Q: The target is a colicin E3-like ribonuclease domain-containing protein from Clostridia: MRLKIRRNKHLIPYSPPSFLEDCFILSKRIEGKKTWKSRDGKRLYQWDSQHGDVEIYSAKNGVHLGSADKITGRTIKPAVKGRKLSDV

The starting nanobody, numbered sequentially along its chain, is: QVQLQESGGGLVEAGGSLRLSCLGSGLTVSLANMGWFRQAPGKEREFVASISRRDGSTNYADSVKGRFTISRDNAKNTVYLQMSSLKPEDTAVYYCAGSPPNRPEVWGQGTQVTVSS

Modelled complex:
């Protein structure tokens, strides 16, 4: 087994296929990150490269609502209390 | 060089109908997620309707379901919003927006819709 000296931070880049393909891509970055808006305008999404899933935020107030599966968009993790996007 | 241009707004009595048009230039509407948004004075811009680039499926805000229909004519590179049973609370500037694959949304300049009682 080779020594794993590489700086692989276990980041998972976003790639299709994804429910995000049906979403709008905001012209601005929020907290420096590419941001999608849901088809009904109620959700904002950002890619979580650490876990390979999609963070869900309320488009109204930026409150974290959980994490979604990349393919289906179904919520797979609950909201983290106190987590919020600013400038939504 | 990419532009969306809305038209068809105006003054209409409550209960009336209007059709808004959104013409794409430099953007192919059938290849973009397209939508209508509106902004009333002193309020935030809100979602109205959208149509998916992948399968043409539509989505509507609860406040307009059953009264508004989004559609597109790919030959004319145009997206429509057919509005019926209009109410004074539908008064707003209506904006067309489009998001091509992996590209940020592009916005039109807006068209005013005013619904009188």
């Amino acid at each position: 087994m080779r020594l794993k000296i590489r700086r692989n931070k276990h980041l998972i880049p976003y790639s299709p296929p994804s429910f995000l393909e049906d979403c709008f891509i905001l012209s601005k970055r929020i907290e420096g990150k590419k941001t999608w808006k849901s088809r009904d305008g109620k959700r904002l999404y950002q890619w979580d490269s650490q876990h390979g899933d999609v963070e869900i935020y309320s488009a109204k107030n930026g409150v974290h609502l959980g994490s979604a599966d990349k393919i289906t968009g179904r919520t797979i993790k609950p909201a983290v209390k106190g987590r919020k996007l600013s400038d939504v | 060089q990419v532009q969306l241009q809305e038209s068809g707004g105006g003054l209409v009595e409550a209960g009336g109908s209007l059709r808004l048009s959104c013409l794409g230039s430099g953007l192919t509407v059938s290849l973009a997620n397209m939508g209508w948004f509106r902004q009333a004075p002193g309020k935030e811009r809100e979602f109205v309707a959208s149509i998916s680039r992948r399968d043409g499926s539509t989505n509507y805000a609860d406040s307009v379901k059953g009264r508004f229909t989004i559609s597109r004519d790919n030959a004319k590179n145009t997206v429509y919003l057919q509005m019926s049973s209009l109410k004074p609370e539908d008064t707003a500037v209506y904006y067309c927006a489009g998001s091509p694959p992996n590209r940020p949304e592009v916005w039109g300049q807006g068209t005013q819709v005013t619904v009188s009682s």

A: All structures and binding outcomes here come from computation, not measurement.

Q: After Pro104Leu in CDR3, how well does this nanobody bind?

A: Far less well, the prediction says. Pro104 rests against the target's Ser27, whereas the leucine variant has no reliable pose. Proline's rigidity may help shape the loop. The starting design remains the template, the best so far, on which replacements are made.

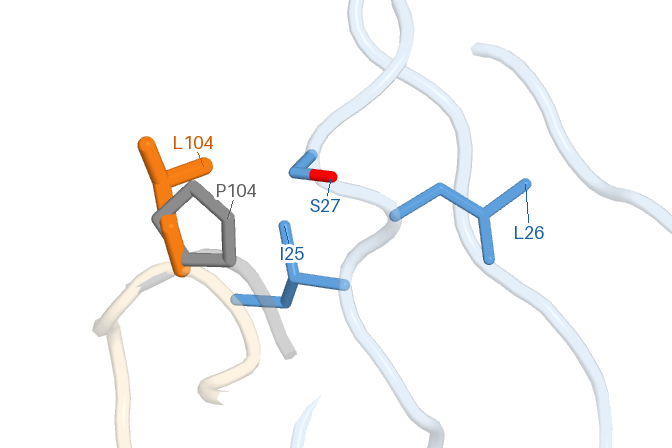
Pro104Leu, with the old side chain gray, the new one orange, and target residues Ile25, Leu26 and Ser27 blue. Dashes in these pictures mark polar contacts in a single prediction; a bond that most other predictions lack is treated as absent in the text.

Q: Does Arg54Trp in CDR2 represent an improvement in binding?

A: No, a large predicted regression. Arg54 forms salt bridges with the target's helical Glu21 and Asp22, and with tryptophan no convincing complex emerges. A bulky, neutral ring probably suits this acidic patch poorly.

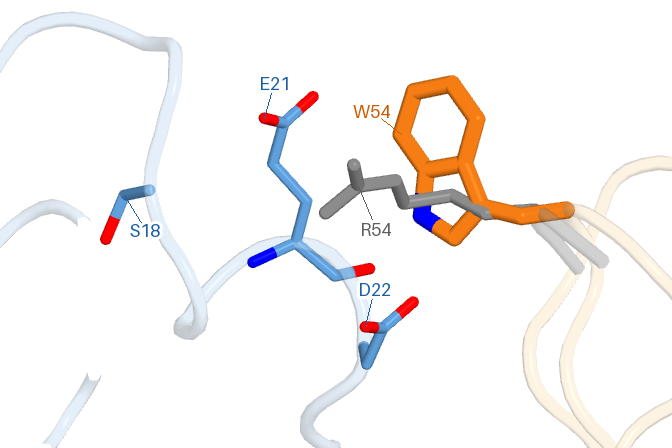
Arg54Trp overlaid on the earlier pose, with target Ser18, Glu21 and Asp22.

Q: Suppose someone swaps in Pro101Gly in CDR3. Is that an upgrade?

A: No, it is predicted to be more of a wash, so the template stays. Neither proline nor glycine keeps a steady contact with the target in this design.

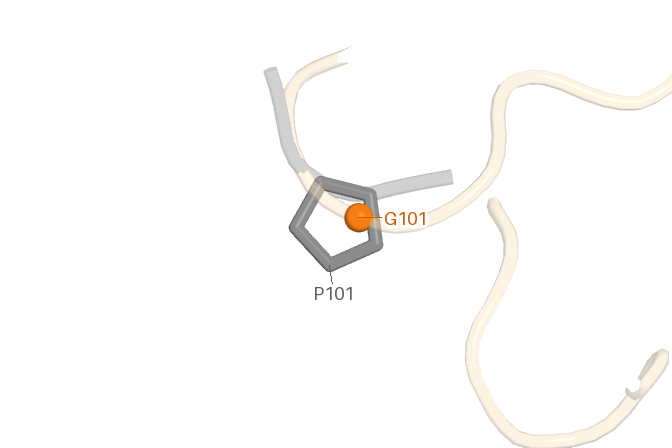
Pro101Gly, with no target residue near enough to draw.

Q: Should I expect Ser99Gln in CDR3 to leave binding intact, or change it?

A: Expect a large change for the worse. Ser99 lies against the target's Phe24 and hydrogen-bonds to the backbone of its Ile25. The glutamine variant cannot be placed with confidence, perhaps because the longer side chain does not fit so near that backbone.

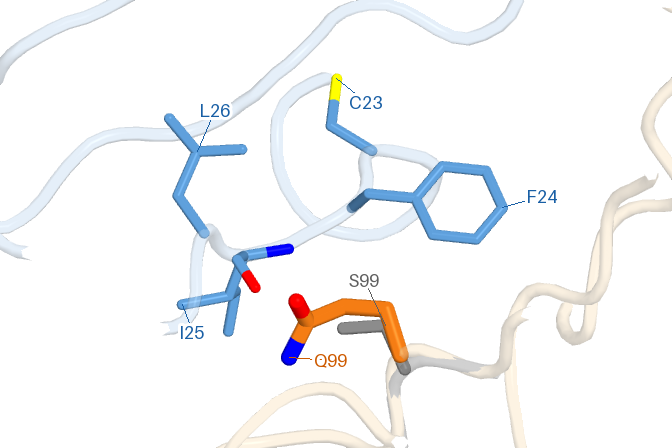
Ser99Gln overlaid on the earlier pose, with target Cys23, Phe24, Ile25 and Leu26.

Q: Assume Ser57Thr in CDR2 and Ser99Asp in CDR3 come in together. Is binding predicted to drop?

A: Yes, it is predicted to drop sharply. Ser57 hydrogen-bonds to the target's Arg39, and Ser99 to its Ile25 backbone, but the variant's pose is uncertain. Burying aspartate's charge could be costly, though this round cannot separate the two replacements.

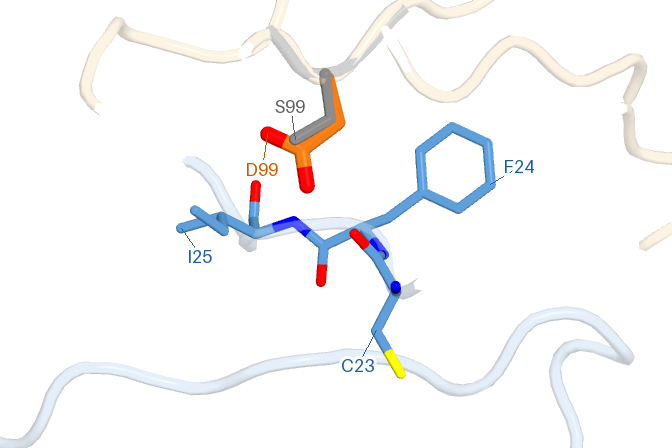
Ser99Asp overlaid on the earlier pose, with target Cys23, Phe24 and Ile25.

Q: How well does the nanobody bind after Ser52Gly in CDR2?

A: Better than before, by prediction, and this variant becomes the template. Serine's hydrogen bond to the target's Asp22 goes, and glycine only grazes its Arg39. However, the binder's Asn33 and Ser50 now pack against Arg39, so removing the side chain may let its neighbours settle closer.

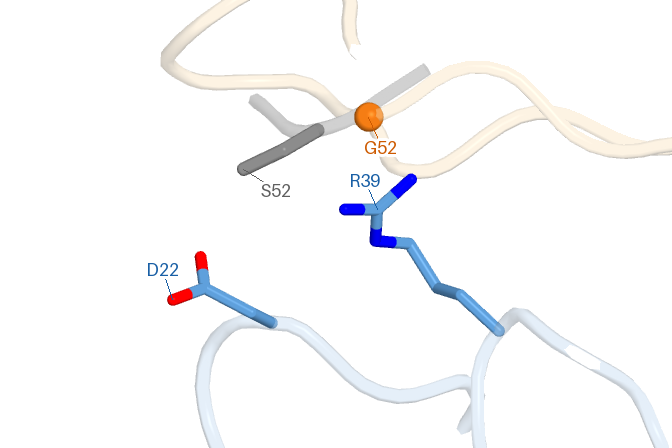
Ser52Gly, with target Asp22 and Arg39.

Q: Is Asn33His in CDR1 an improvement?

A: No, a large computed regression. Asn33 hydrogen-bonds to the target's backbone at Glu21 and Cys23, while histidine keeps only the Glu21 bond. The binder's Phe37 and Ser50 also lose packing against target Phe24 and Arg39, respectively. The ring seemingly cannot reproduce the amide's fit.

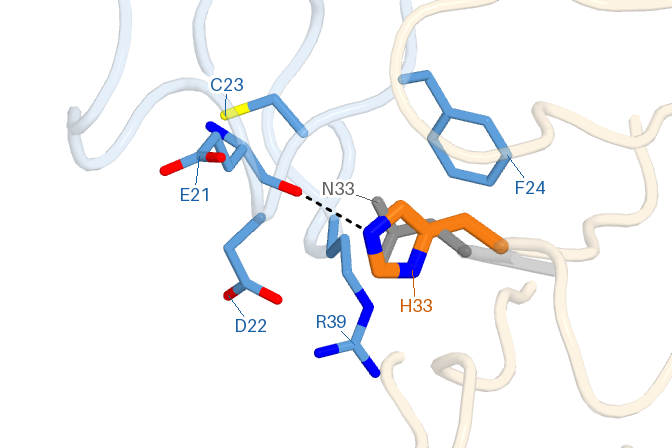
Asn33His, with target Glu21, Asp22, Cys23, Phe24 and Arg39.

Q: Would swapping in Asn59Gln in CDR2 be an upgrade?

A: Yes, a predicted upgrade, and it joins Gly52 in the template. Asn59 touches the target's Arg39 and Asp40, but glutamine touches only Arg39. The binder's Phe47 and Ser50 lose packing against target Gly41 and Phe24. In exchange, its Arg53 and Arg54 press against target Glu21, with Arg53 gaining a salt bridge, so the benefit may be indirect.

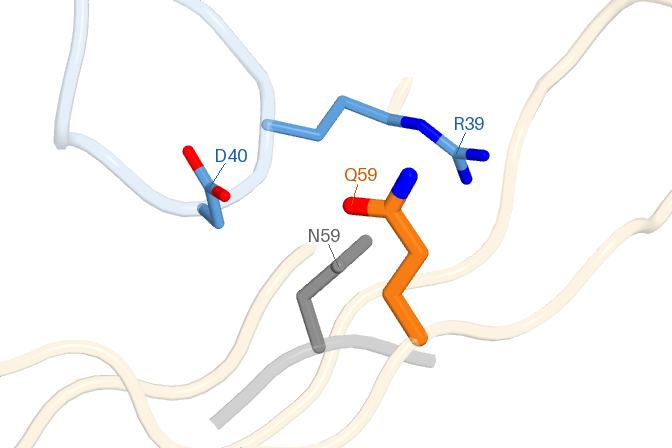
Asn59Gln, with target Arg39 and Asp40.

Q: Should Gly52Tyr leave binding intact, or change it?

A: It is expected to change it, much for the worse. Gly52 just brushes the target's Arg39, and tyrosine leaves no dependable pose. Since glycine also outperforms serine, space here is probably tight.

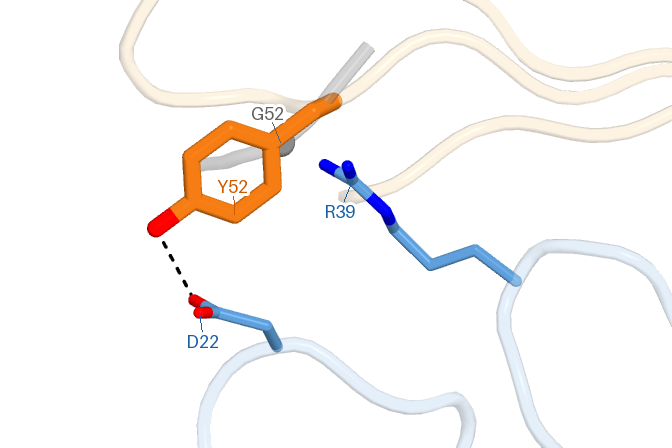
Gly52Tyr, with target Asp22 and Arg39.

Q: Assume Arg53Trp and the reversion Gln59Asn are both introduced in CDR2. Is binding predicted to drop?

A: No, it is predicted to rise, and both enter the template. Trp53 gives up arginine's salt bridge and packing with the target's Glu21, keeps the bond to that residue's backbone, and adds a hydrogen bond to its Asp22. Asn59 regains target Asp40 and hydrogen-bonds to Arg39.

The binder's Phe47 and Ser50 recover their lost packing and Pro101 meets target Glu21, while Arg54 and Pro104 stop packing against target Glu21 and Ser27. Because asparagine alone fares worse than glutamine at position 59, tryptophan is the likely source of the gain.

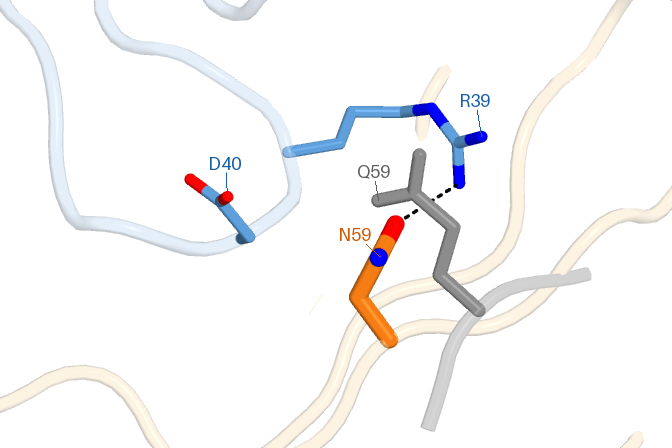
Gln59Asn, with target Arg39 and Asp40.

Q: After Ser99Ala, how well does it bind?

A: Far less well, according to the prediction. Serine contacts the target's Phe24 and Ile25, whereas alanine yields no trustworthy complex. With smaller, longer and charged replacements all faring badly (the last in a pair), the position appears to need a compact hydroxyl.

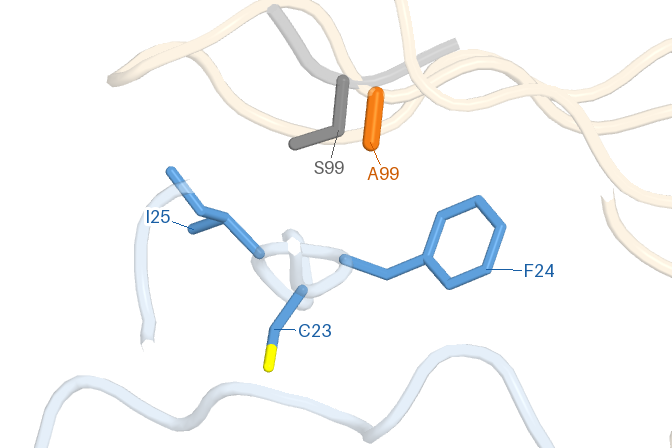
Ser99Ala, with target Cys23, Phe24 and Ile25.

Q: Does Pro101Tyr improve binding?

A: No, it is modelled as a large regression. Tyrosine keeps proline's packing against the target's Glu21 and adds a hydrogen bond to it, while the binder's Pro104 reaches target Ile25. But the binder's Asn102 loses its hold on Glu21, and Trp53 its bond to target Asp22. The new contacts apparently cannot repay those losses.

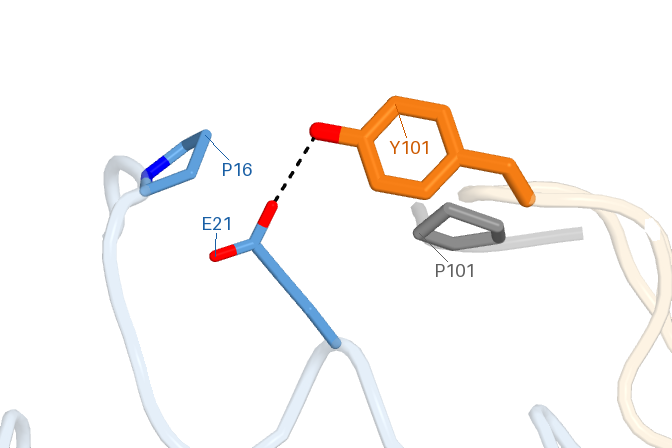
Pro101Tyr, with target Pro16 and Glu21.

Q: Suppose someone swaps in Asn33Thr in CDR1 together with Arg54Asn in CDR2. Is that an upgrade?

A: No, a steep predicted downgrade. Thr33 bonds to the target's Asp22 backbone instead of those of Glu21 and Cys23, and Asn54 loses arginine's salt bridges to target Glu21 and Asp22. New salt bridges from the binder's Asp55 and Asp62 to target Arg39 and Lys42 seemingly do not compensate. Neither replacement can be blamed alone.

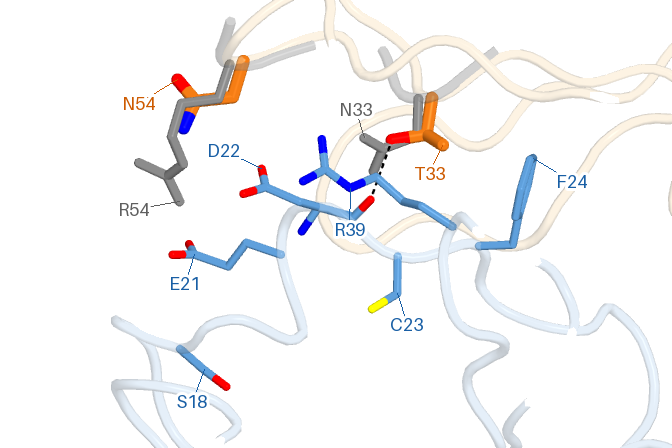
Asn33Thr and Arg54Asn, with target Glu21, Asp22, Cys23, Phe24 and Arg39.

Q: Should I expect Pro101Gly, made on the current template, to leave binding intact, or change it?

A: Expect a large change for the worse. Glycine loses proline's contact with the target's Glu21 and merely skims its Ile25. The binder's Pro104 gains packing, but Asn102 and Trp53 suffer the same losses as with tyrosine. Proline probably now braces the loop, which would explain why a previously harmless replacement becomes costly.

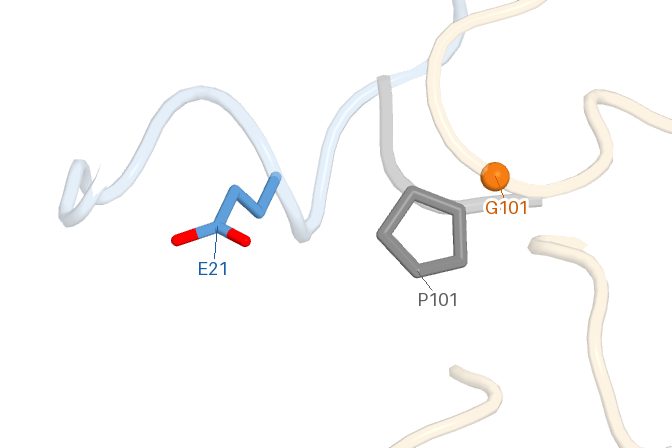
Pro101Gly, with target Glu21.

Q: Assume Arg103Met is introduced in CDR3. Is binding predicted to drop?

A: No, it is predicted to stay level, and the template is unchanged. Both side chains only graze the target's Ile25, so the charge seems to matter little.

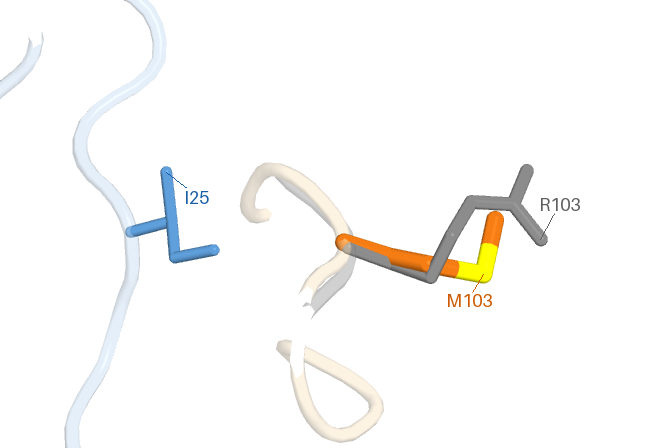
Arg103Met, with target Ile25.

Q: After Ser50Arg in CDR2, how well does it bind?

A: Far less well, by prediction. Ser50 nestles against the target's Phe24 and Arg39 and hydrogen-bonds to the latter's backbone. Arginine gives no settled pose, plausibly because it crowds the site and brings like charges together.

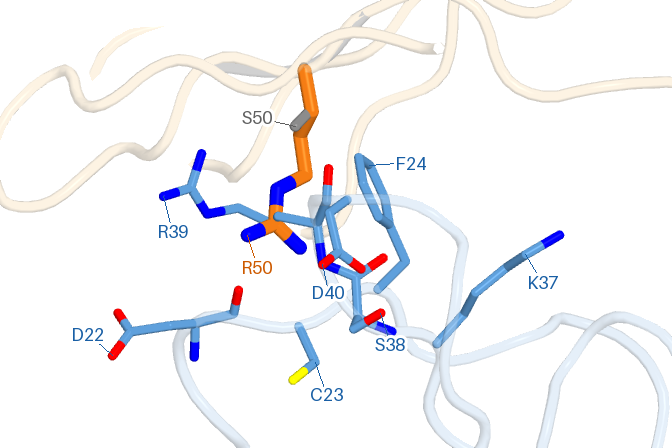
Ser50Arg overlaid on the earlier pose, with target residues including Phe24, Lys37, Arg39 and Asp40.

Q: Which design is best overall?

A: The one carrying Ser52Gly and Arg53Trp, with position 59 back at asparagine. It is predicted to bind far better than the start, through a confidently modelled interface: QVQLQESGGGLVEAGGSLRLSCLGSGLTVSLANMGWFRQAPGKEREFVASIGWRDGSTNYADSVKGRFTISRDNAKNTVYLQMSSLKPEDTAVYYCAGSPPNRPEVWGQGTQVTVSS

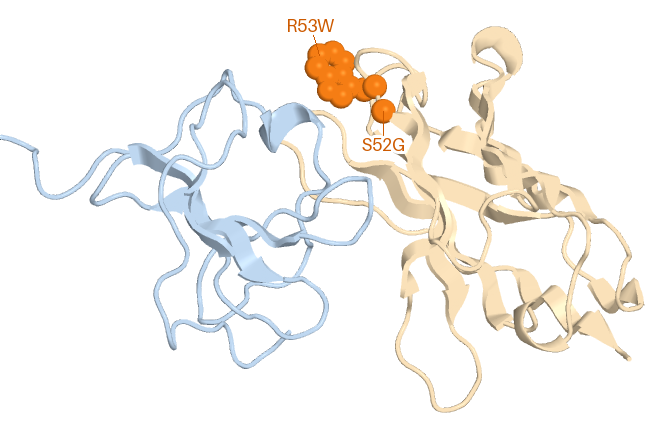
The final complex, with the target pale blue, the binder pale orange and the changed side chains as orange spheres.

Q: What does this target want from a binder?

A: At the target's acidic Glu21 and Asp22, the predictions favor a positive Arg54 on the binder and hydrogen bonds from its Trp53 and Asn102, with a rigid Pro101 alongside. They favor compact polar side chains where the binder meets the target's backbone: Asn33, Ser50 and Ser99.

Around the target's Phe24 and Arg39, the framework's Phe37 and Phe47 supply aromatic packing, and the binder's Ser57 and Asn59 add hydrogen bonds. Its Glu105 runs along target Ile25 to Ser27.

The predictions argue against bulk at binder positions 50, 52 and 99, and against giving up Asn33, Arg54, Ser99's hydroxyl or the prolines at 101 and 104. Position 103 tolerates methionine.